Designing a minibinder for an Arthrobacter ABM domain-containing protein

The target is an ABM domain-containing protein from Arthrobacter.

Target sequence: MRSSCWSDVPLPRKKPKLILEHATLTIRPDGHEAFLAAFPQIRAHLVASRGCRSVDLYPSVDREDVYLLRVAWDTLEDHTEVFPGSEHGRAVLAELQDHVQSLDIVHFGGVPVSTSA

Starting binder sequence: SEEEELARAIRYRGTNLYWKYPVSVRNVPAEDLDRKMREMRREFREALRYVRERARSEEIRELYEKLKRDYEEVKRAFEEVRRRRRRR

Predicted complex (target, then binder):
Amino acid sequence: MRSSCWSDVPLPRKKPKLILEHATLTIRPDGHEAFLAAFPQIRAHLVASRGCRSVDLYPSVDREDVYLLRVAWDTLEDHTEVFPGSEHGRAVLAELQDHVQSLDIVHFGGVPVSTSA
Amino acid sequence: SEEEELARAIRYRGTNLYWKYPVSVRNVPAEDLDRKMREMRREFREALRYVRERARSEEIRELYEKLKRDYEEVKRAFEEVRRRRRRR
Repeated sequence: MRSSCWSDVPLPRKKPKLILEHATLTIRPDGHEAFLAAFPQIRAHLVASRGCRSVDLYPSVDREDVYLLRVAWDTLEDHTEVFPGSEHGRAVLAELQDHVQSLDIVHFGGVPVSTSA
Repeated sequence: SEEEELARAIRYRGTNLYWKYPVSVRNVPAEDLDRKMREMRREFREALRYVRERARSEEIRELYEKLKRDYEEVKRAFEEVRRRRRRR
């Protein structure tokens, strides 16, 4: 984790049309039952958010307290600029704060490479 | 334009930084809290310096001020957790 300098972080690519957010959530020990009970509220806020097309949660098969949250967005800015400032984004943050030990987010373009060939 | 690209990059990185710490701070093990706080301060100070050095337009200056407010909010989140743990 030595290159956490802001000048070293690559700029995101210009405006792809469809975006897949992959959020890896590490949940506090012995907290996954409470997290899953809270998830319907988290999902409801995400689904109500501008540009959100789908929300799916998957448990890790390798780590007991890890989940993948996949959210499809119309644009990167819907997730990175509109959502965080919205009532829904604030509500999602508030819900996650009781459960999450770490959060890592990566964004992908939503057009599969195998279907573009 | 270069200015639009800079603003977009600042918003993207700033949003990532703002979410990175508050989402997890309540669940950081007690032994790691001081280290996480030092990491958080270092990252925010570095981000603020980066943006301040490039704040030539009103738009970028506004983003700088927002980042300063975000930093204060995240500091408060850490201090709240530290205070609550001392009560125990």

All structures and outcomes here are computed predictions, unverified by experiment.

Would R11I/V51L make a stronger or a weaker candidate for binding? Stronger, the model predicts. In the binder's first helix, I11 trades arginine's salt bridge with target E81 for packing against target T80, while L51 in the second helix loses valine's contact with target W6. The binder shifts and its N16 hydrogen-bonds to the backbone of target I105, so the gain may come from the new placement. This variant becomes the parent, the design that further variants are built on and compared with.

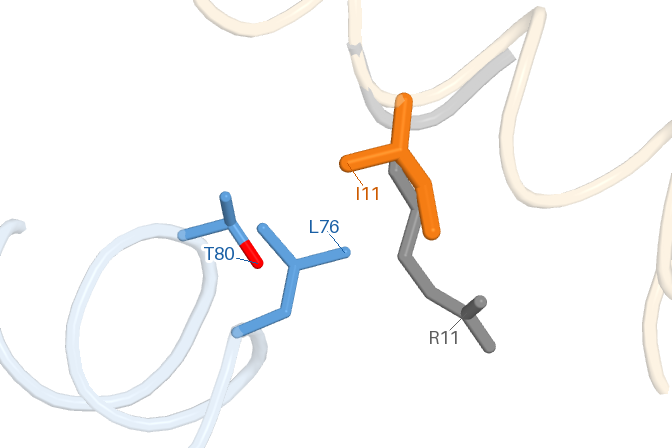
R11I near target L76 and T80, with the old binder laid onto the new pose, the old side chain gray, the new one orange and target residues blue. These views use one predicted model apiece and draw its polar contacts as dashes; a bond that most other predictions lack is treated as absent in the text.

Is Y12R/S24T a favourable or an unfavourable change? It is predicted to be unfavourable. The binder moves, its position 12 switches from target V106 to L76, and its T24 adds target S102 to the contact with Q101. Binder N16 stops packing against target I105, which may contribute to the loss.

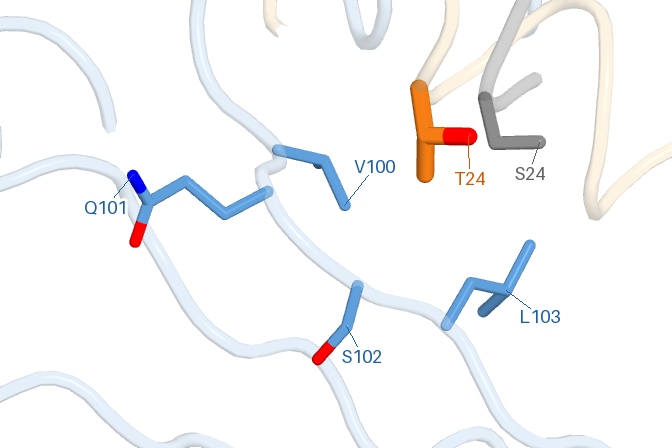
S24T beside target V100, Q101, S102 and L103.

Is R8F/A47Y good or bad news for binding? Very bad news, by prediction. In the parent, R8 only grazes target K14 and L76, and A47 makes no lasting contact. The variant cannot be placed reliably on the target, so contacts cannot explain the drop.

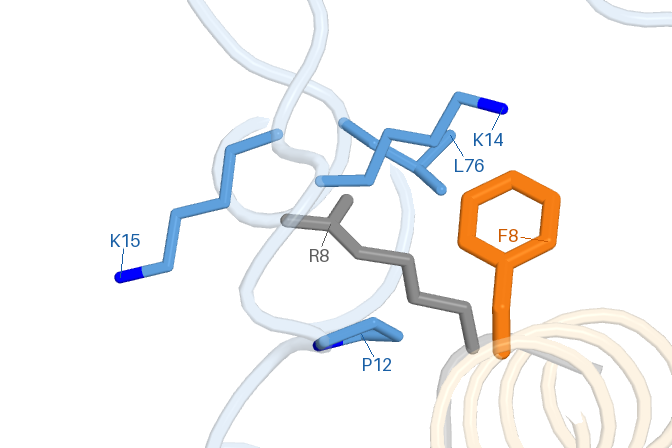
R8F near target P12, K14, K15 and L76.

Is binding preserved, improved or reduced following P22A/Y50F? Predicted binding is about preserved. Binder A22 loses proline's packing against target L93 but keeps the hydrogen bond to target Q97, which uses the binder's backbone. Binder position 50 has no stable contact before or after. The pose shifts, and the parent is retained.

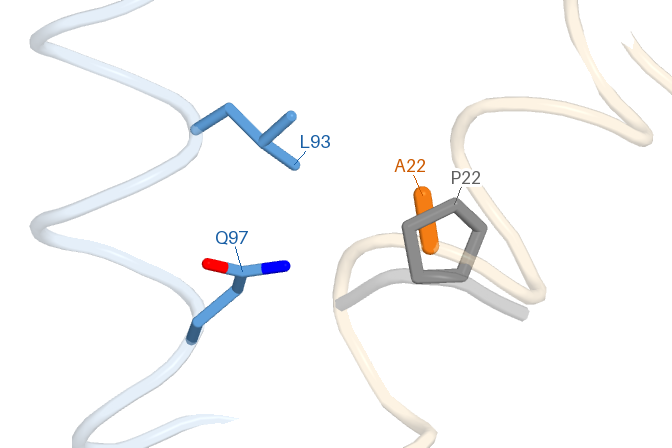
P22A beside target L93 and Q97.

Would R41E/E46S/Y50F be a stronger or a weaker candidate? Weaker, in the model. None of these second-helix positions holds the target steadily in either design. Elsewhere, binder Y12 leaves target V106 and binder N16 gains a hydrogen bond to target D104, which gives no clear explanation.

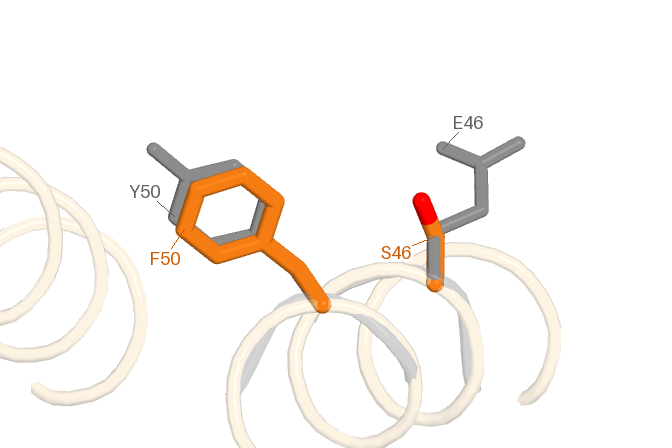
Y50F and E46S, with the old binder laid onto the new pose and no target residue close enough to draw.

Is T15F/P22A/S24T favourable or unfavourable? Highly favourable, the model predicts. Where binder T15 meets target T80 and H107, F15 lies against H79, T80, P84 and I105, a patch whose rings and aliphatic groups plausibly suit an aromatic side chain. Binder A22 keeps its backbone bond to target Q97, binder T24 spreads across target V100, Q101 and S102, and binder Y12 gains a hydrogen bond to target H107. No replacement can take sole credit, and all three pass into the new parent.

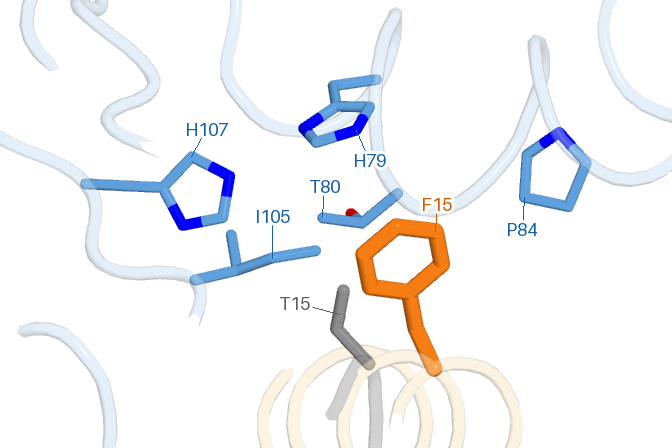
T15F among target H79, T80, P84, I105 and H107.

Is A9F/W19N good or bad news? Bad news: predicted binding falls sharply. Binder W19 rests against target F83 and L93, whereas the small, polar N19 only brushes target L103. Binder F9 also loses alanine's contact with target L11. Lost hydrophobic packing at either site could be responsible.

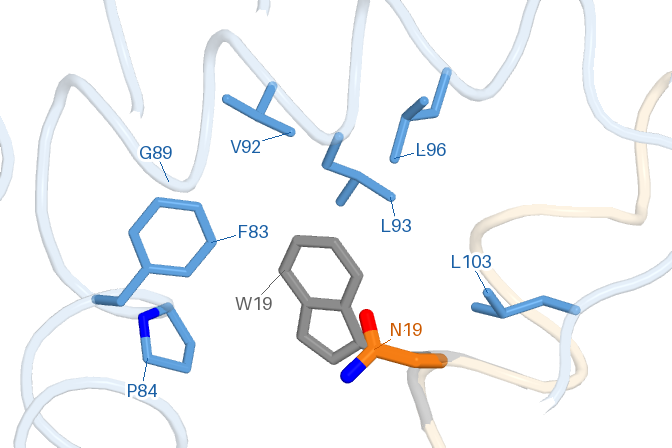
W19N with nearby target residues including F83, L93 and L103.

Is binding preserved, improved or reduced following F15T/L51V? It is expected to be reduced. Binder T15 hydrogen-bonds to the backbone of target T80 and still touches P84, but gives up H79 and I105. Binder V51 scarcely reaches target W6, which L51 contacts in this parent. The larger side chains appear to fill these sites better.

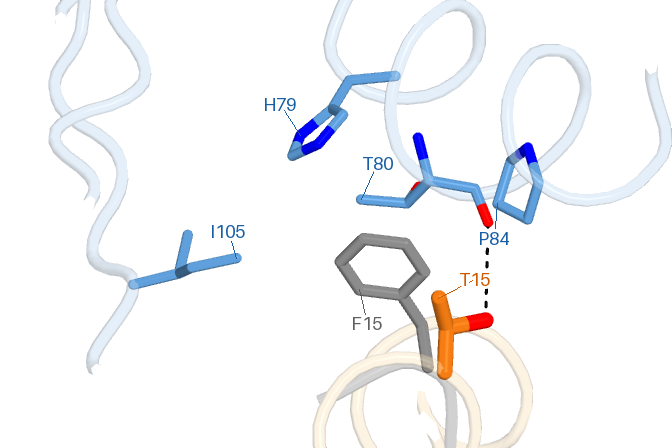
F15T beside target H79, T80, P84 and I105.

Would E5G/R26E be a stronger or a weaker candidate? Much weaker, by prediction. In the binder's loop, R26 hydrogen-bonds to target Q97 and forms a salt bridge with target D98. Glutamate loses both and carries the same charge as D98. Binder G5 also loses contact with target L11, and glycine may loosen the helix.

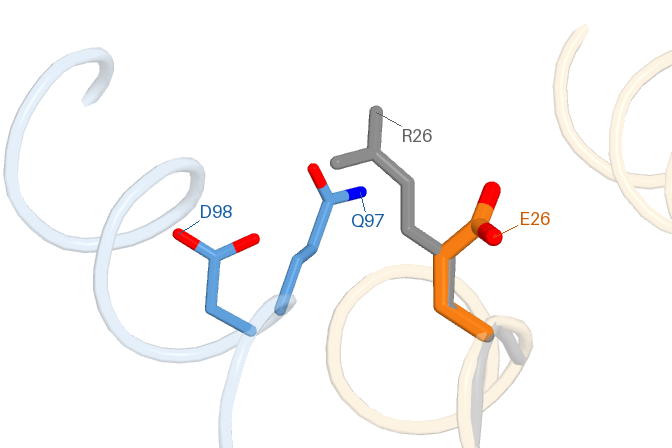
R26E beside target Q97 and D98.

Is R13K/F15R/Y50N a favourable or an unfavourable change? Strongly unfavourable, in the model. Binder R13 packs against target W6 and V9, and binder Y50 against target W6 and S7, but neither replacement keeps a lasting contact. Binder R15 merely skims target T80 and P84. The grip seems to loosen in both regions at once.

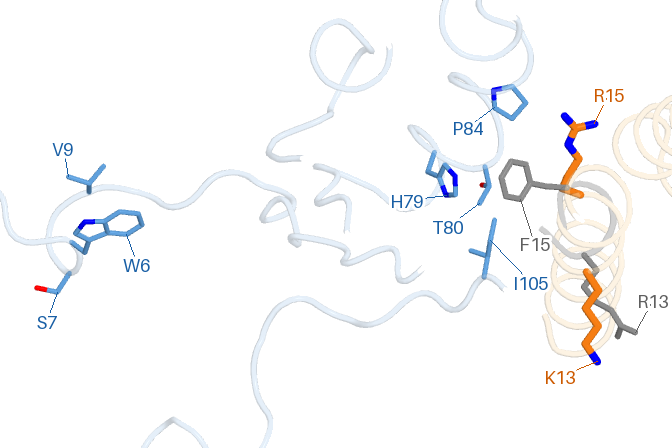
F15R and R13K with target residues including W6, V9, T80 and P84.

Is G14L/F15N/N27T good or bad news? Bad news: modelled binding suffers greatly. Binder L14 finds no stable contact, and N15 loses most of the ring's packing. Binder T27 keeps hydrogen bonds to target V100 and Q101, but loses asparagine's bond to the Q97 backbone and its contact with target R28. A new salt bridge between binder R8 and target E81 apparently cannot compensate.

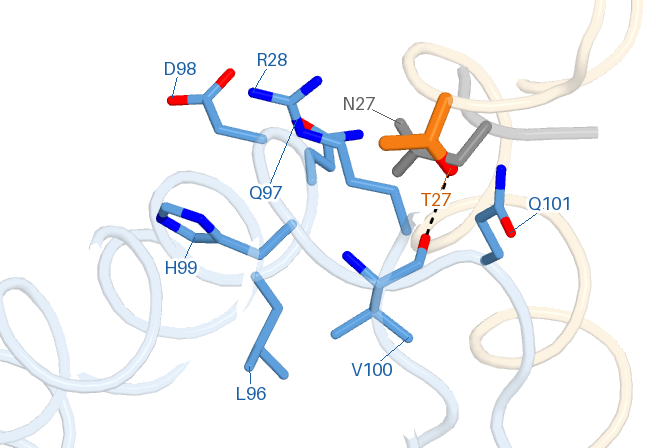
N27T beside target R28 and the stretch from L96 to Q101.

Is binding preserved, improved or reduced following E5D/I10Q/R13L? Greatly reduced, the model predicts. Binder position 5 lets go of target L11, position 10 of target W6, and position 13 of target W6 and V9. Leucine does not reproduce arginine's packing, suggesting that reach and shape matter here. Binder Y12 also loses its hydrogen bond to target H107.

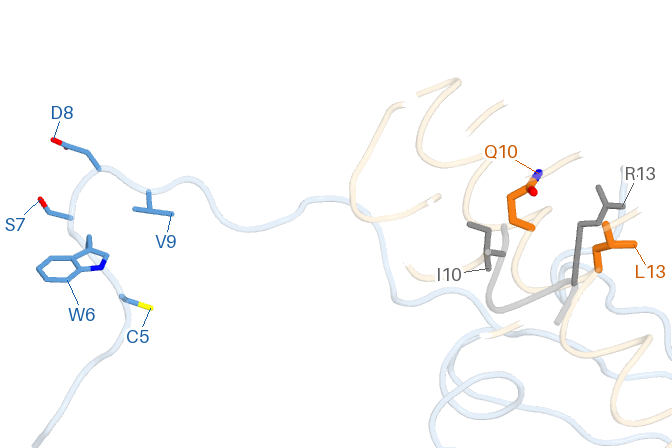
R13L and I10Q near target C5, W6, S7, D8 and V9.

Would A9F/F15N/Y50R be a stronger or a weaker candidate? It is expected to be far weaker. Binder N15 replaces the ring's broad packing with a hydrogen bond to the backbone of target T80. Binder F9 again misses target L11, and binder R50 loses target W6 and S7. The polar bond seems a poor exchange for so much packing.

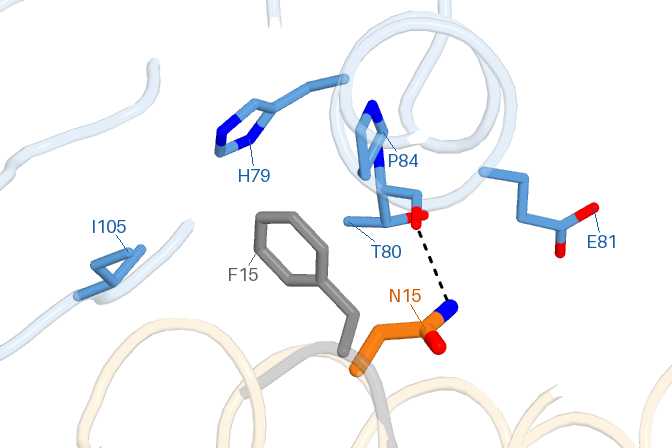
F15N among target H79, T80, E81, P84 and I105.

Is W19Q/A22L/Y50F favourable or unfavourable? Very unfavourable, by prediction. Binder Q19 touches target I105 instead of F83 and L93. Binder L22 picks up target L93 as binder Y18 loses it, and binder F50 keeps tyrosine's contacts with target W6 and S7. Losing the tryptophan is the likeliest cause, though it is not tested alone.

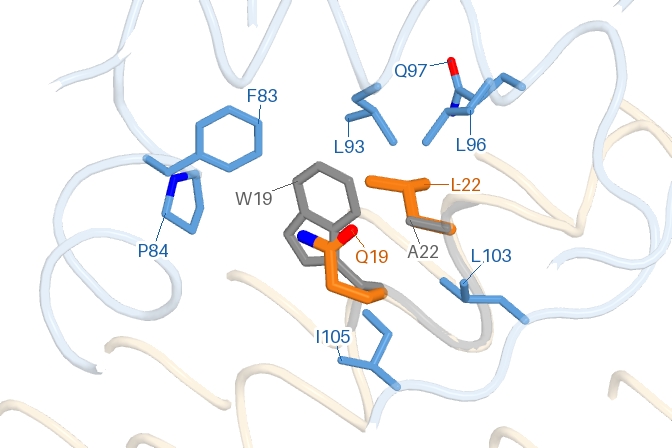
W19Q and A22L with target residues including F83, L93, Q97 and I105.

Is I11M/R26K/N27D good or bad news? Bad news, with a large fall in predicted binding. In the parent, I11 touches target E81, while R26 and N27 supply hydrogen bonds along the target stretch from Q97 to Q101. Lysine has fewer hydrogen-bond donors than arginine, and aspartate lacks asparagine's donating amide. This could disrupt the network, but the variant has no dependable pose in which to check.

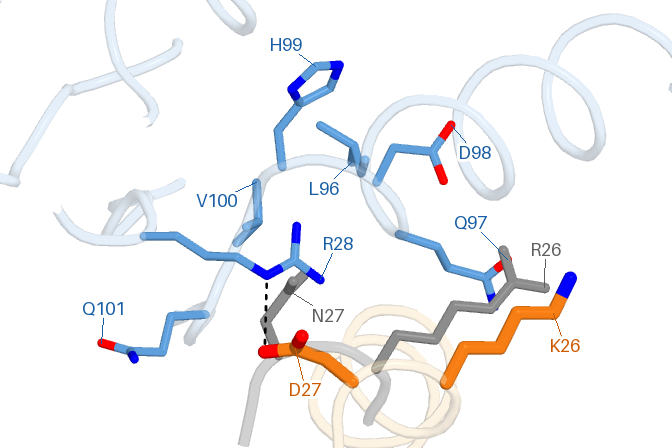
N27D and R26K near target R28 and the stretch from L96 to Q101.

Is binding preserved, improved or reduced following R13A/F15H/E46S? Sharply reduced, in the model. Binder A13 no longer reaches target W6 and V9, and binder S46 loses glutamate's hydrogen bond to target S4. Binder H15 retains target T80 and P84 but not H79 or I105, so a smaller, more polar ring may be only a partial substitute.

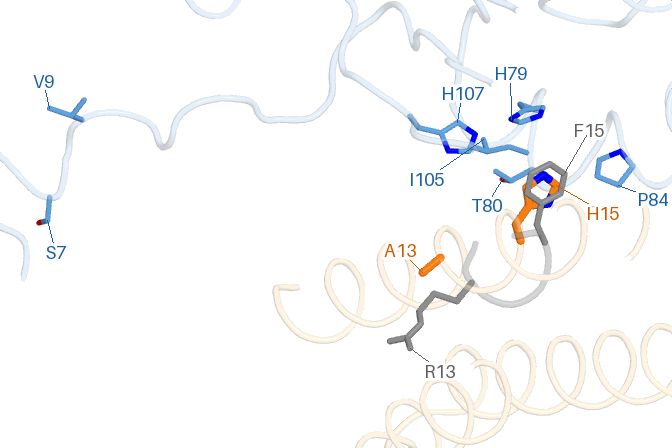
F15H and R13A with target residues including V9, H79, T80, P84 and I105.

Would I11R/E46S be a stronger or a weaker candidate? Neither; it is predicted to be about equivalent. Binder R11 restores the salt bridge with target E81, while binder S46 gives up target S4 and only brushes C5. The effects may cancel, or both may be small. The parent is retained.

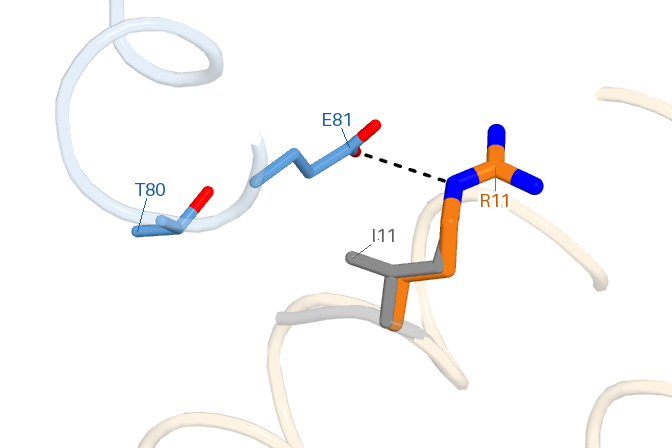
I11R beside target T80 and E81.

The best design overall carries R11I/T15F/P22A/S24T/V51L. It has a confidently modelled interface and is predicted to bind far better than the starting binder.

Final binder sequence: SEEEELARAIIYRGFNLYWKYAVTVRNVPAEDLDRKMREMRREFREALRYLRERARSEEIRELYEKLKRDYEEVKRAFEEVRRRRRRR

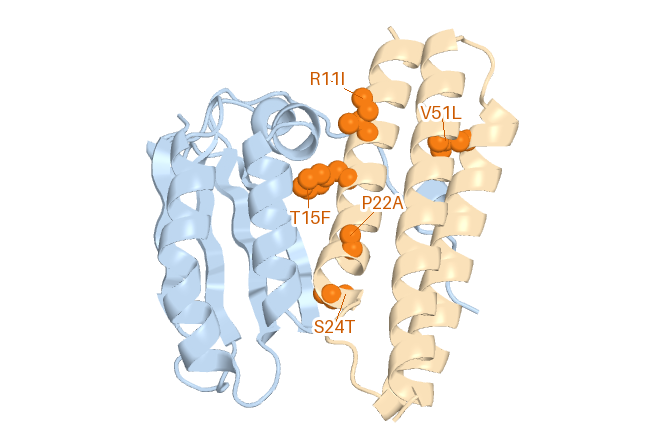
The whole final complex, with the target pale blue, the binder pale orange and side chains that differ from the start as orange spheres.

The predictions favour large aromatic side chains on the binder's first helix: F15 against target H79, T80, P84 and I105, W19 against target F83 and L93, and Y12 hydrogen-bonding to target H107. Binder V23, never varied, extends the hydrophobic surface. In the binder's loop they favour a positive R26 for target Q97 and D98, and the amide of N27 for the target backbone. Around target W6 they favour packing from binder I10, the long R13, an aromatic residue at 50 and L51. Binder positions 11 and 22 appear more tolerant.

Because the replacements come in groups, each preference is an inference. Taken together, the predictions argue against polar or charged residues at binder positions 15 and 19, acids at 26 and 27, shorter side chains at 13 and a bulky ring at 9.